A threonine ringed by the binder's aromatic side chains was the most distinctive residue of this site. It sat on a helix of the target, a Mor transcription activator family protein from Halomonas, possibly represented here by a single domain. The binder was a nanobody (VHH).

Target sequence: MEQSLDEISIADAYLEGVITDDDLLAESGENFGALVVACGEMAARLVDAYGGTRLYVPCRLDPGGQLAQALGEQSAQTLIDLCEREDVGVPRLMSLRRTIRNQKIVALRETGAAPAKLALHFNLTERQIHSIVRQHRIQAKA

Starting nanobody: QVQLVESGGGLVQAGGSLRLSCAASGSTSGIIAMGWYRQAPGKQRELVAAILPGGSSLYADSVKGRFTLSRDNAKNTVYLQMNSLKPEDTAVYYCNVYQKGAYWGQGTQVTVSS

Co-folded model of the target and the binder:
Amino acid sequence: MEQSLDEISIADAYLEGVITDDDLLAESGENFGALVVACGEMAARLVDAYGGTRLYVPCRLDPGGQLAQALGEQSAQTLIDLCEREDVGVPRLMSLRRTIRNQKIVALRETGAAPAKLALHFNLTERQIHSIVRQHRIQAKA
Amino acid sequence: QVQLVESGGGLVQAGGSLRLSCAASGSTSGIIAMGWYRQAPGKQRELVAAILPGGSSLYADSVKGRFTLSRDNAKNTVYLQMNSLKPEDTAVYYCNVYQKGAYWGQGTQVTVSS
């Protein structure tokens, strides 16, 4: 059950090829965008773990520490190499999360899942489900 | 293009089990949903189970607790474990993958006899 946009993983969508570096960049400022260009996977993991916060980047990786657990050791080391002793503002990417959720809704609806079932799964109304599908059809025709 | 290979259907007695498998191949990046739909004679195709990015699943109410969907992301393969089968589960089961559009398998017959 995916009841809120914060439960939509940016990292999962990125690793599965649902979103790209360009999708991340479109909602990133210049500073976070540089991290996306350097390593999209690490940037996506940052959003999931620290979105909406400012993160102090240490000068050394603690392999058992919170940073390594949140990002994985490789992504955490990459972040340290790029930004040690800096504060990084991590965006939430809520518009992108909404896009990902809506893609899932459209996918299931177009293959035949009932609107009521989708409404319960995504914690939306049936009216919202119909609106999302209608907007997709309008954009597909444009 | 995505190609789907289904397996595991057949004839089984009520109360029995079957495991369906569906492997997606070809251009598989960006798959938004994978799952199973079924169609009995004279009825519309209905969702049985689907799995989404991040691992959340939807099930038809009629199969909850009896059917389990799982995914091997490395192989782009989904498995439908069907336990406690009933005659009303008799249908053609179709694998489905949604990417930029829907891709459907050829269908596999599941027949549950009393």

All structures were computed, and every verdict on binding was a prediction drawn from scoring a modeled interface, with nothing measured. Numbering ran sequentially along each chain, not by an antibody scheme.

That threonine, target T111, lay against binder Y37, N96, Y98 and W104. Nearby, CDR1 and CDR2 covered target Q103, K104, A107 and L108. On the flanks, binder R71 formed a salt bridge with target E16, and binder D61 formed another with target K117.

Round 1 made the swap A50S in CDR2, and predicted affinity fell. The alanine had only grazed target L108, and the serine variant could not be placed reliably. A hydroxyl was probably a poor neighbor for that leucine, so the starting nanobody remained the working design.

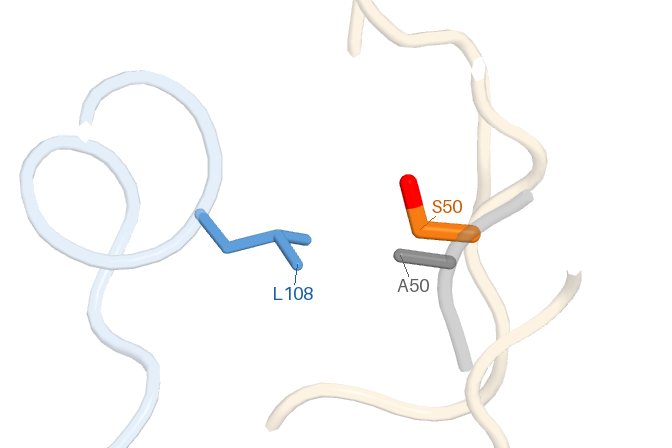
Binder A50S beside target L108, with the old side chain gray, the new one orange and the target blue. In every panel, a dashed line is a polar contact in that particular model; the text goes by what most predictions agree on, which may be fewer bonds.

Round 2 combined I31W in CDR1 with L58I in CDR2 and came out far ahead in the prediction. Binder I31 had brushed target E16 and V18, whereas the tryptophan lay against E16 and hydrogen-bonded to it, a natural role for a broad ring bearing an NH. At binder position 58, packing shifted from target L108 and H121 to K117 and H121. Binder A33 and L47 also picked up target L108 and A113, respectively, while binder Y98 left target T111. The credit could not be divided between the swaps, and both entered the working design.

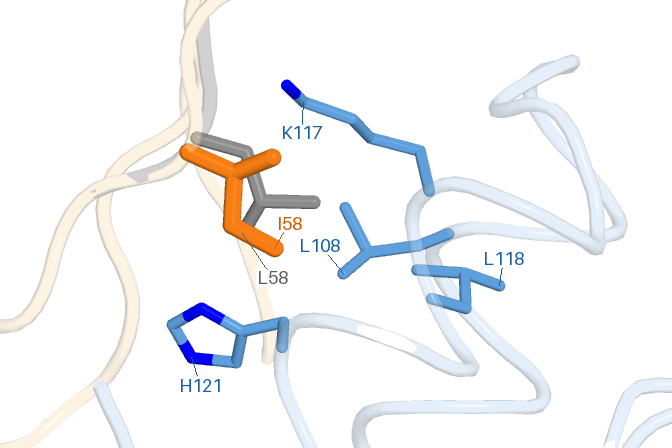
Binder L58I among target L108, K117, L118 and H121.

In round 3, S29H and I32N in CDR1 sent predicted affinity sharply down. Binder S29 had been marginal, skimming target E16 and G17, but I32 had nestled among target V18, Q103, K104 and A107. No trustworthy pose emerged. A polar amide in that largely nonpolar seat seemed the likelier problem, although the histidine could have contributed.

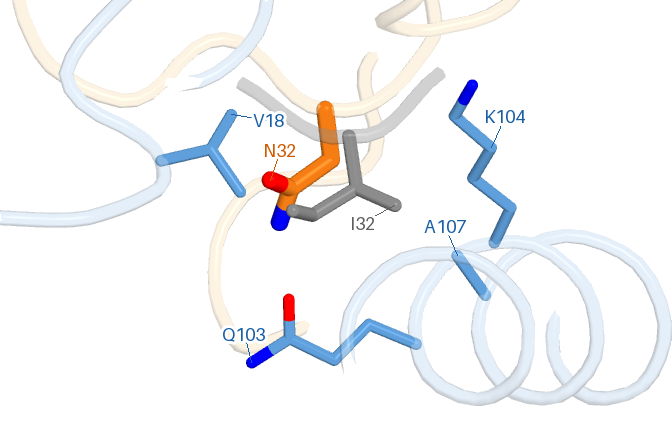
Binder I32N, overlaid on the earlier pose, with target V18, Q103, K104 and A107.

Round 4 tried P53V alone in CDR2, and the result was far superior by the score. The proline had offered only a backbone hydrogen bond to target K104. Valine kept it and added packing against target A13, E16 and V18. Binder G54 gained a main-chain hydrogen bond with target S9, and binder I58 reached target L108, while binder A33 and S56 lost their packing. The branched side chain plausibly covered surface that proline had left bare. V53 was carried forward.

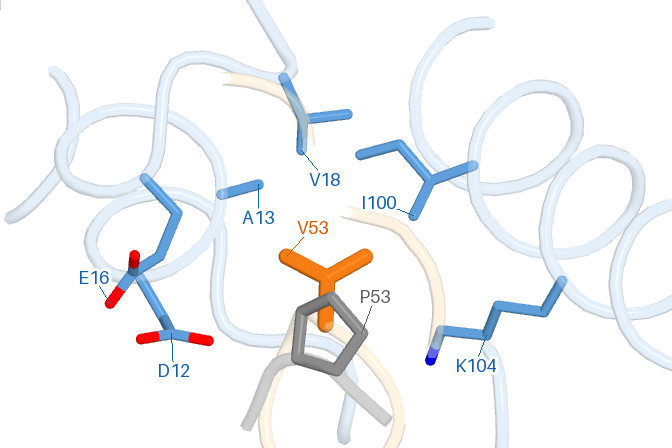
Binder P53V with target D12, A13, E16, V18, I100 and K104.

With G30D in CDR1 and L52D in CDR2, round 5 came out far behind in the prediction. Binder G30 had made a main-chain hydrogen bond with target E16, and binder L52 had rested on target K104 and L108. The variant had no dependable pose, but either carboxylate could have hurt, the first by approaching a glutamate and the second by replacing hydrophobic packing with charge.

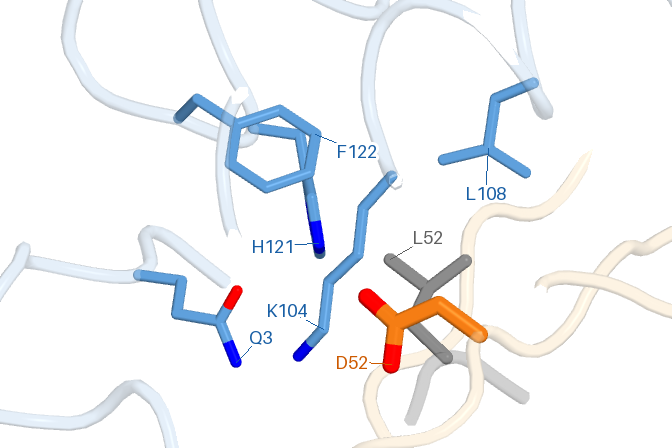
Binder L52D near target Q3, K104, L108, H121 and F122.

Round 6 made the swap L52V, and predicted affinity stayed about level. Valine touched target K104 and L108 as leucine had, so a shorter aliphatic group apparently sufficed. Binder V53 lost target A13 and binder G54 lost its bond to target S9, hinting that neither contact was central to the gain in round 4. The working design kept L52.

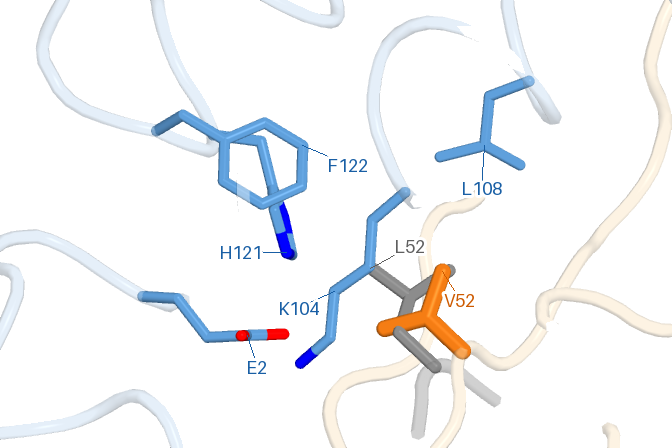
Binder L52V with target E2, K104, L108, H121 and F122.

Round 7 put Y98R into CDR3, and predicted affinity fell steeply. The tyrosine had lain against target A107 and E110 and hydrogen-bonded to the latter. Arginine might have been expected to pair with that glutamate, yet the variant could not be positioned with confidence. Opposite charge seemed no substitute for the fit of the ring.

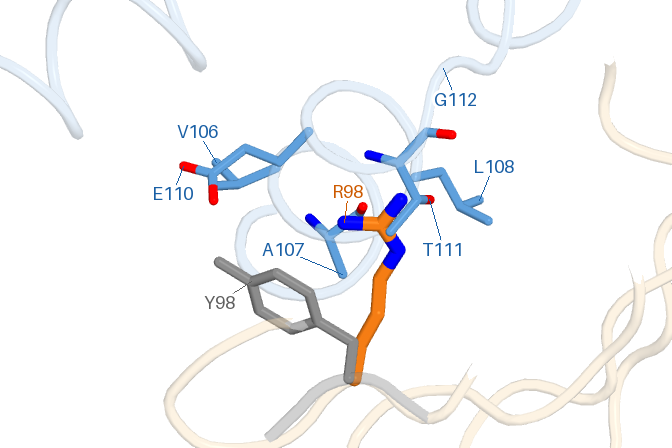
Binder Y98R, superimposed on the earlier pose, near target A107, E110 and T111.

Round 8 paired A33L in CDR1 with the reversion V53P and was far inferior by the score. Where alanine had scarcely reached target A107, leucine pressed against A107, L108 and T111. Proline kept the backbone bond to target K104 but gave up A13, E16 and V18. Given round 4, losing the valine probably explained much of the drop, and the leucine's added contacts did not make up for it.

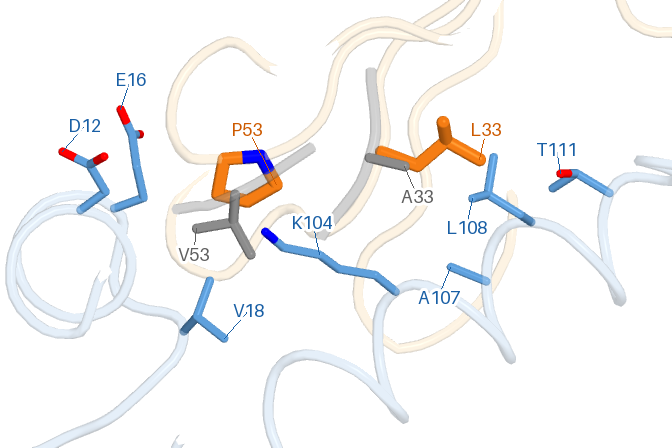
Binder V53P and A33L with target E16, V18, K104, A107, L108 and T111.

A33D and the CDR2 swap S57I, in round 9, came out far behind in the prediction. Both original residues had been peripheral, binder A33 just meeting target A107 and binder S57 just meeting target H121. The model found no convincing arrangement. Burying an acid beside a nonpolar stretch of helix was a plausible cost, though it was not tested alone.

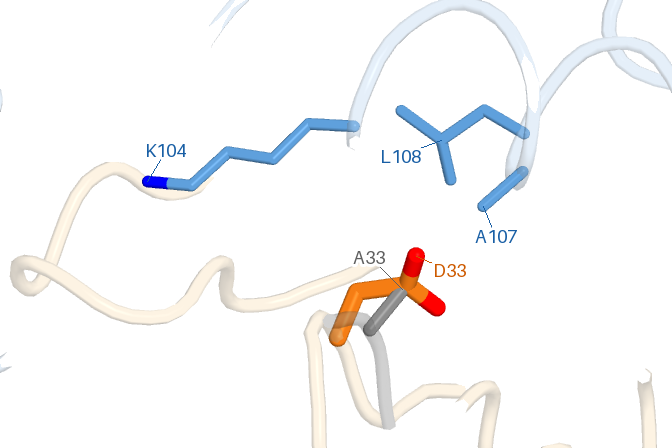
Binder A33D beside target K104, A107 and L108.

Round 10 introduced W31G and, in CDR2, Y59M, and predicted affinity fell a long way. Glycine removed the ring that had covered and hydrogen-bonded to target E16. Binder Y59 had bonded to target K117 through its backbone, which methionine could in principle also do. That cast suspicion on the loss of tryptophan, but there was no reliable pose to check.

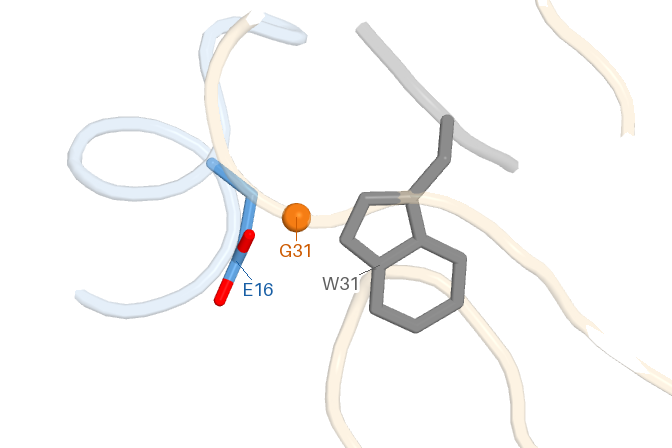
Binder W31G, laid over the earlier pose, beside target E16.

In round 11, A50F with L52F was inferior by the score. Binder F50 now leaned on target L108, and binder F52 extended beyond target K104 and L108 to E2 and F122. Contacts shifted around them: binder S56 gained a hydrogen bond to target K104, while binder V53 lost its backbone bond to that lysine. The rings may have crowded the interface even as they touched more of it.

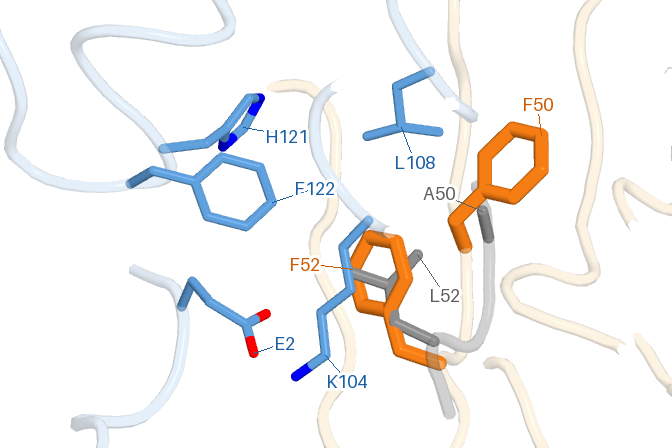
Binder L52F and A50F among target E2, K104, L108, H121 and F122.

Round 12 tested I32P with Y59F and finished far behind in the prediction. Binder I32 had bridged target V18 and the helix bearing Q103, K104 and A107, while Y59 had held target K117 by its backbone. The variant's placement was uncertain. Proline could have both reduced the packing and bent CDR1, which seemed more disruptive than removing a tyrosine hydroxyl.

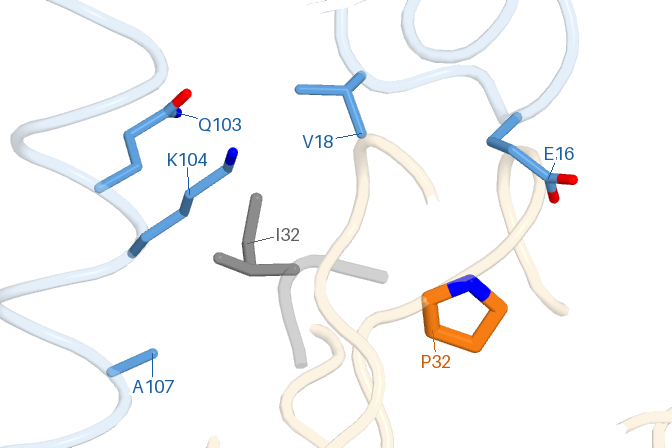
Binder I32P, overlaid on the earlier pose, with target E16, V18, Q103, K104 and A107.

Round 13 brought A50V and S57L, and predicted affinity rose. Binder V50 settled against target L108, which alanine had hardly reached, while binder L57 stayed as marginal to target H121 as serine had been. Binder S56 regained packing on target E2, although the contacts of binder V53, G54 and I58 with target A13, S9 and L108, respectively, lapsed. A modest hydrophobic fill at position 50 was a reasonable reading, but neither swap was isolated. Both joined the working design.

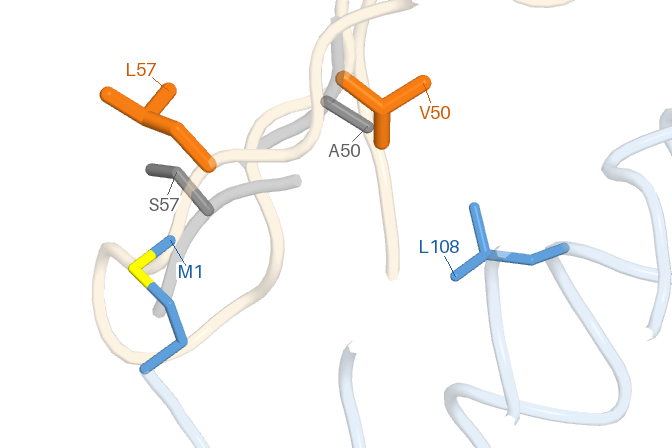
Binder A50V and S57L with target M1 and L108.

Round 14, S29R with I58H, was far inferior by the score. The arginine gained packing on target G17. The histidine touched and hydrogen-bonded to target H121 but lacked the isoleucine's contact with K117, and binder S56 lost its hydrogen bond to target E2. A new polar bond may have been poor compensation for aliphatic packing along the lysine, though the arginine could also have been costly.

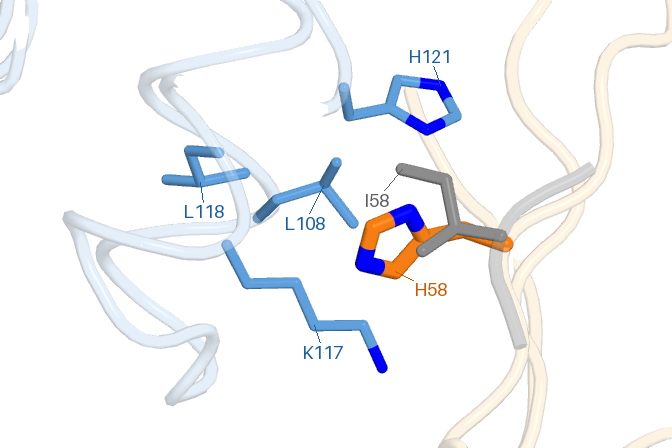
Binder I58H among target L108, K117, L118 and H121.

When round 15 combined S29R with Y98K, predicted affinity dropped heavily. Binder S29 had only skirted target E16 and G17, whereas binder Y98 had engaged target A107 and E110. No credible pose remained. The result echoed round 7, where a cation had also replaced the ring, but S29R had featured in a large loss too, so the blame stayed unresolved.

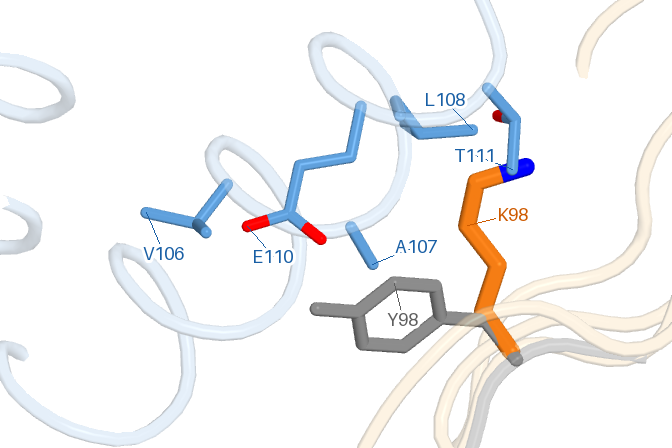
Binder Y98K, set onto the earlier pose, near target A107, E110 and T111.

Round 16 made V50L and S56K in CDR2 and came out far behind in the prediction. Binder V50 had fitted against target L108, and binder S56 had touched and hydrogen-bonded to target E2. Both replacements were longer, and the variant could not be docked with any certainty. Either might have overfilled its space, whatever attraction lysine offered the glutamate.

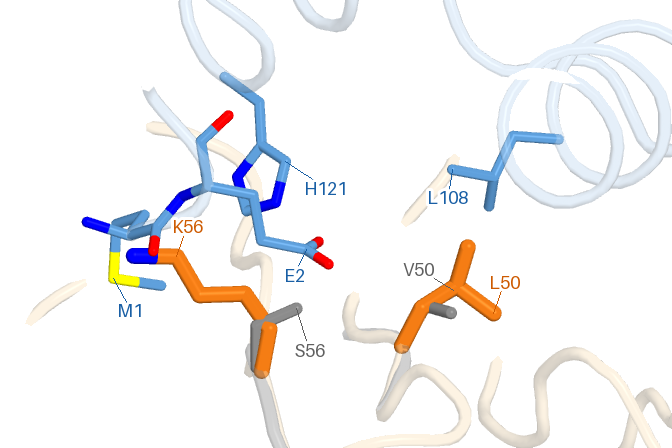
Binder S56K and V50L, superimposed on the earlier pose, with target M1, E2, L108 and H121.

G30L alone, in round 17, was far inferior by the score. Leucine preserved the main-chain bond with target E16 and added contact with G17. Binder V53 gained packing on target K104, while binder I32 lost target V18. These small changes did not readily explain so large a loss; perhaps the loop needed a backbone shape that glycine adopted more easily.

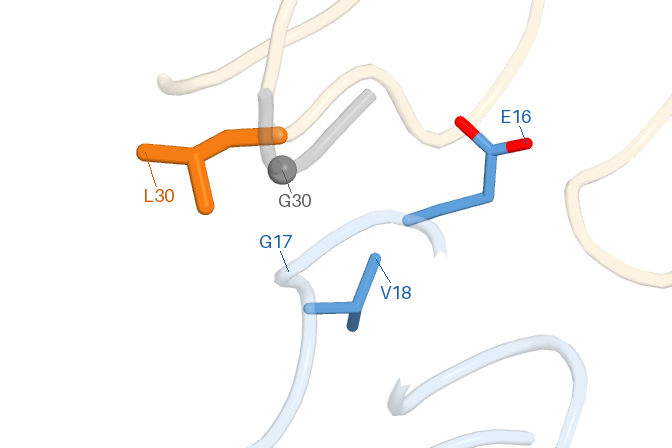
Binder G30L beside target E16, G17 and V18.

Round 18 joined L52V to Y59K, and predicted affinity fell. Valine still met target K104 and L108, and the backbone bond from binder position 59 to target K117 survived. Binder R45 and S56 even gained hydrogen bonds to target T111 and H121, respectively. Because L52V had been neutral in an earlier background, the likelier cause was losing the tyrosine ring or placing a positive charge near target K117. Neither swap was kept.

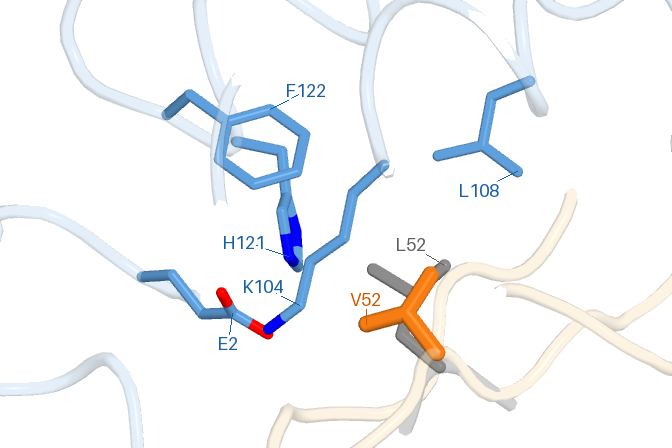
Binder L52V amid target E2, K104, L108, H121 and F122.

The best design overall was the working design from round 13, carrying I31W, A50V, P53V, S57L and L58I. It came out far ahead of the start in the prediction, and its interface was modeled with confidence.

Final nanobody: QVQLVESGGGLVQAGGSLRLSCAASGSTSGWIAMGWYRQAPGKQRELVAVILVGGSLIYADSVKGRFTLSRDNAKNTVYLQMNSLKPEDTAVYYCNVYQKGAYWGQGTQVTVSS

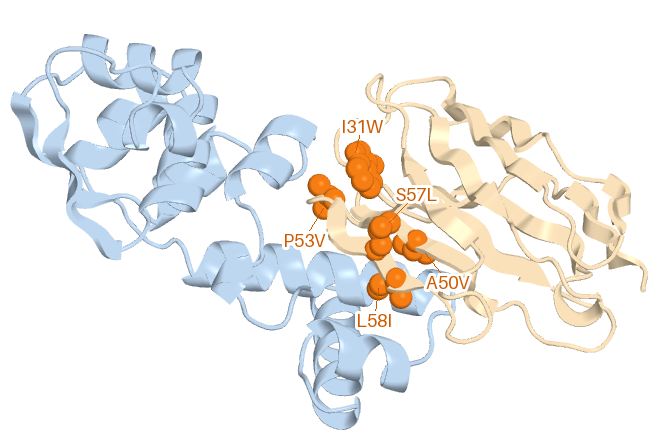
The whole final complex, with the target pale blue, the binder pale orange and the side chains that differ from the start as orange spheres.

Taken together, the predictions favored compact aliphatic side chains over the target's nonpolar surface: binder I32 and V53 around target V18, binder V50 and leucine or valine at 52 against target L108, and binder I58 along target K117 and H121. Among the gains, only that from V53 was isolated. Target E16 was held by binder W31, the G30 backbone and salt bridges from R71 and K75. At target A107 and E110, the predictions preferred binder Y98 to a long cation. Binder Y37, N96 and W104 around target T111, and binder D61 opposite target K117, also carried the modeled interface but were never varied.

The predictions favored keeping glycine at binder position 30 and avoiding serine at 50. More tentatively, since these swaps came in pairs, they disfavored polar residues at binder positions 32, 33, 52 and 58, proline at 32, anything bulkier than valine at 50, and replacement of S56 or Y59. Extra contacts or an opposite charge did not ensure higher predicted affinity; the modeled site seemed to reward side chains sized to fit, with the existing hydrogen bonds to target E16 and K104 left intact.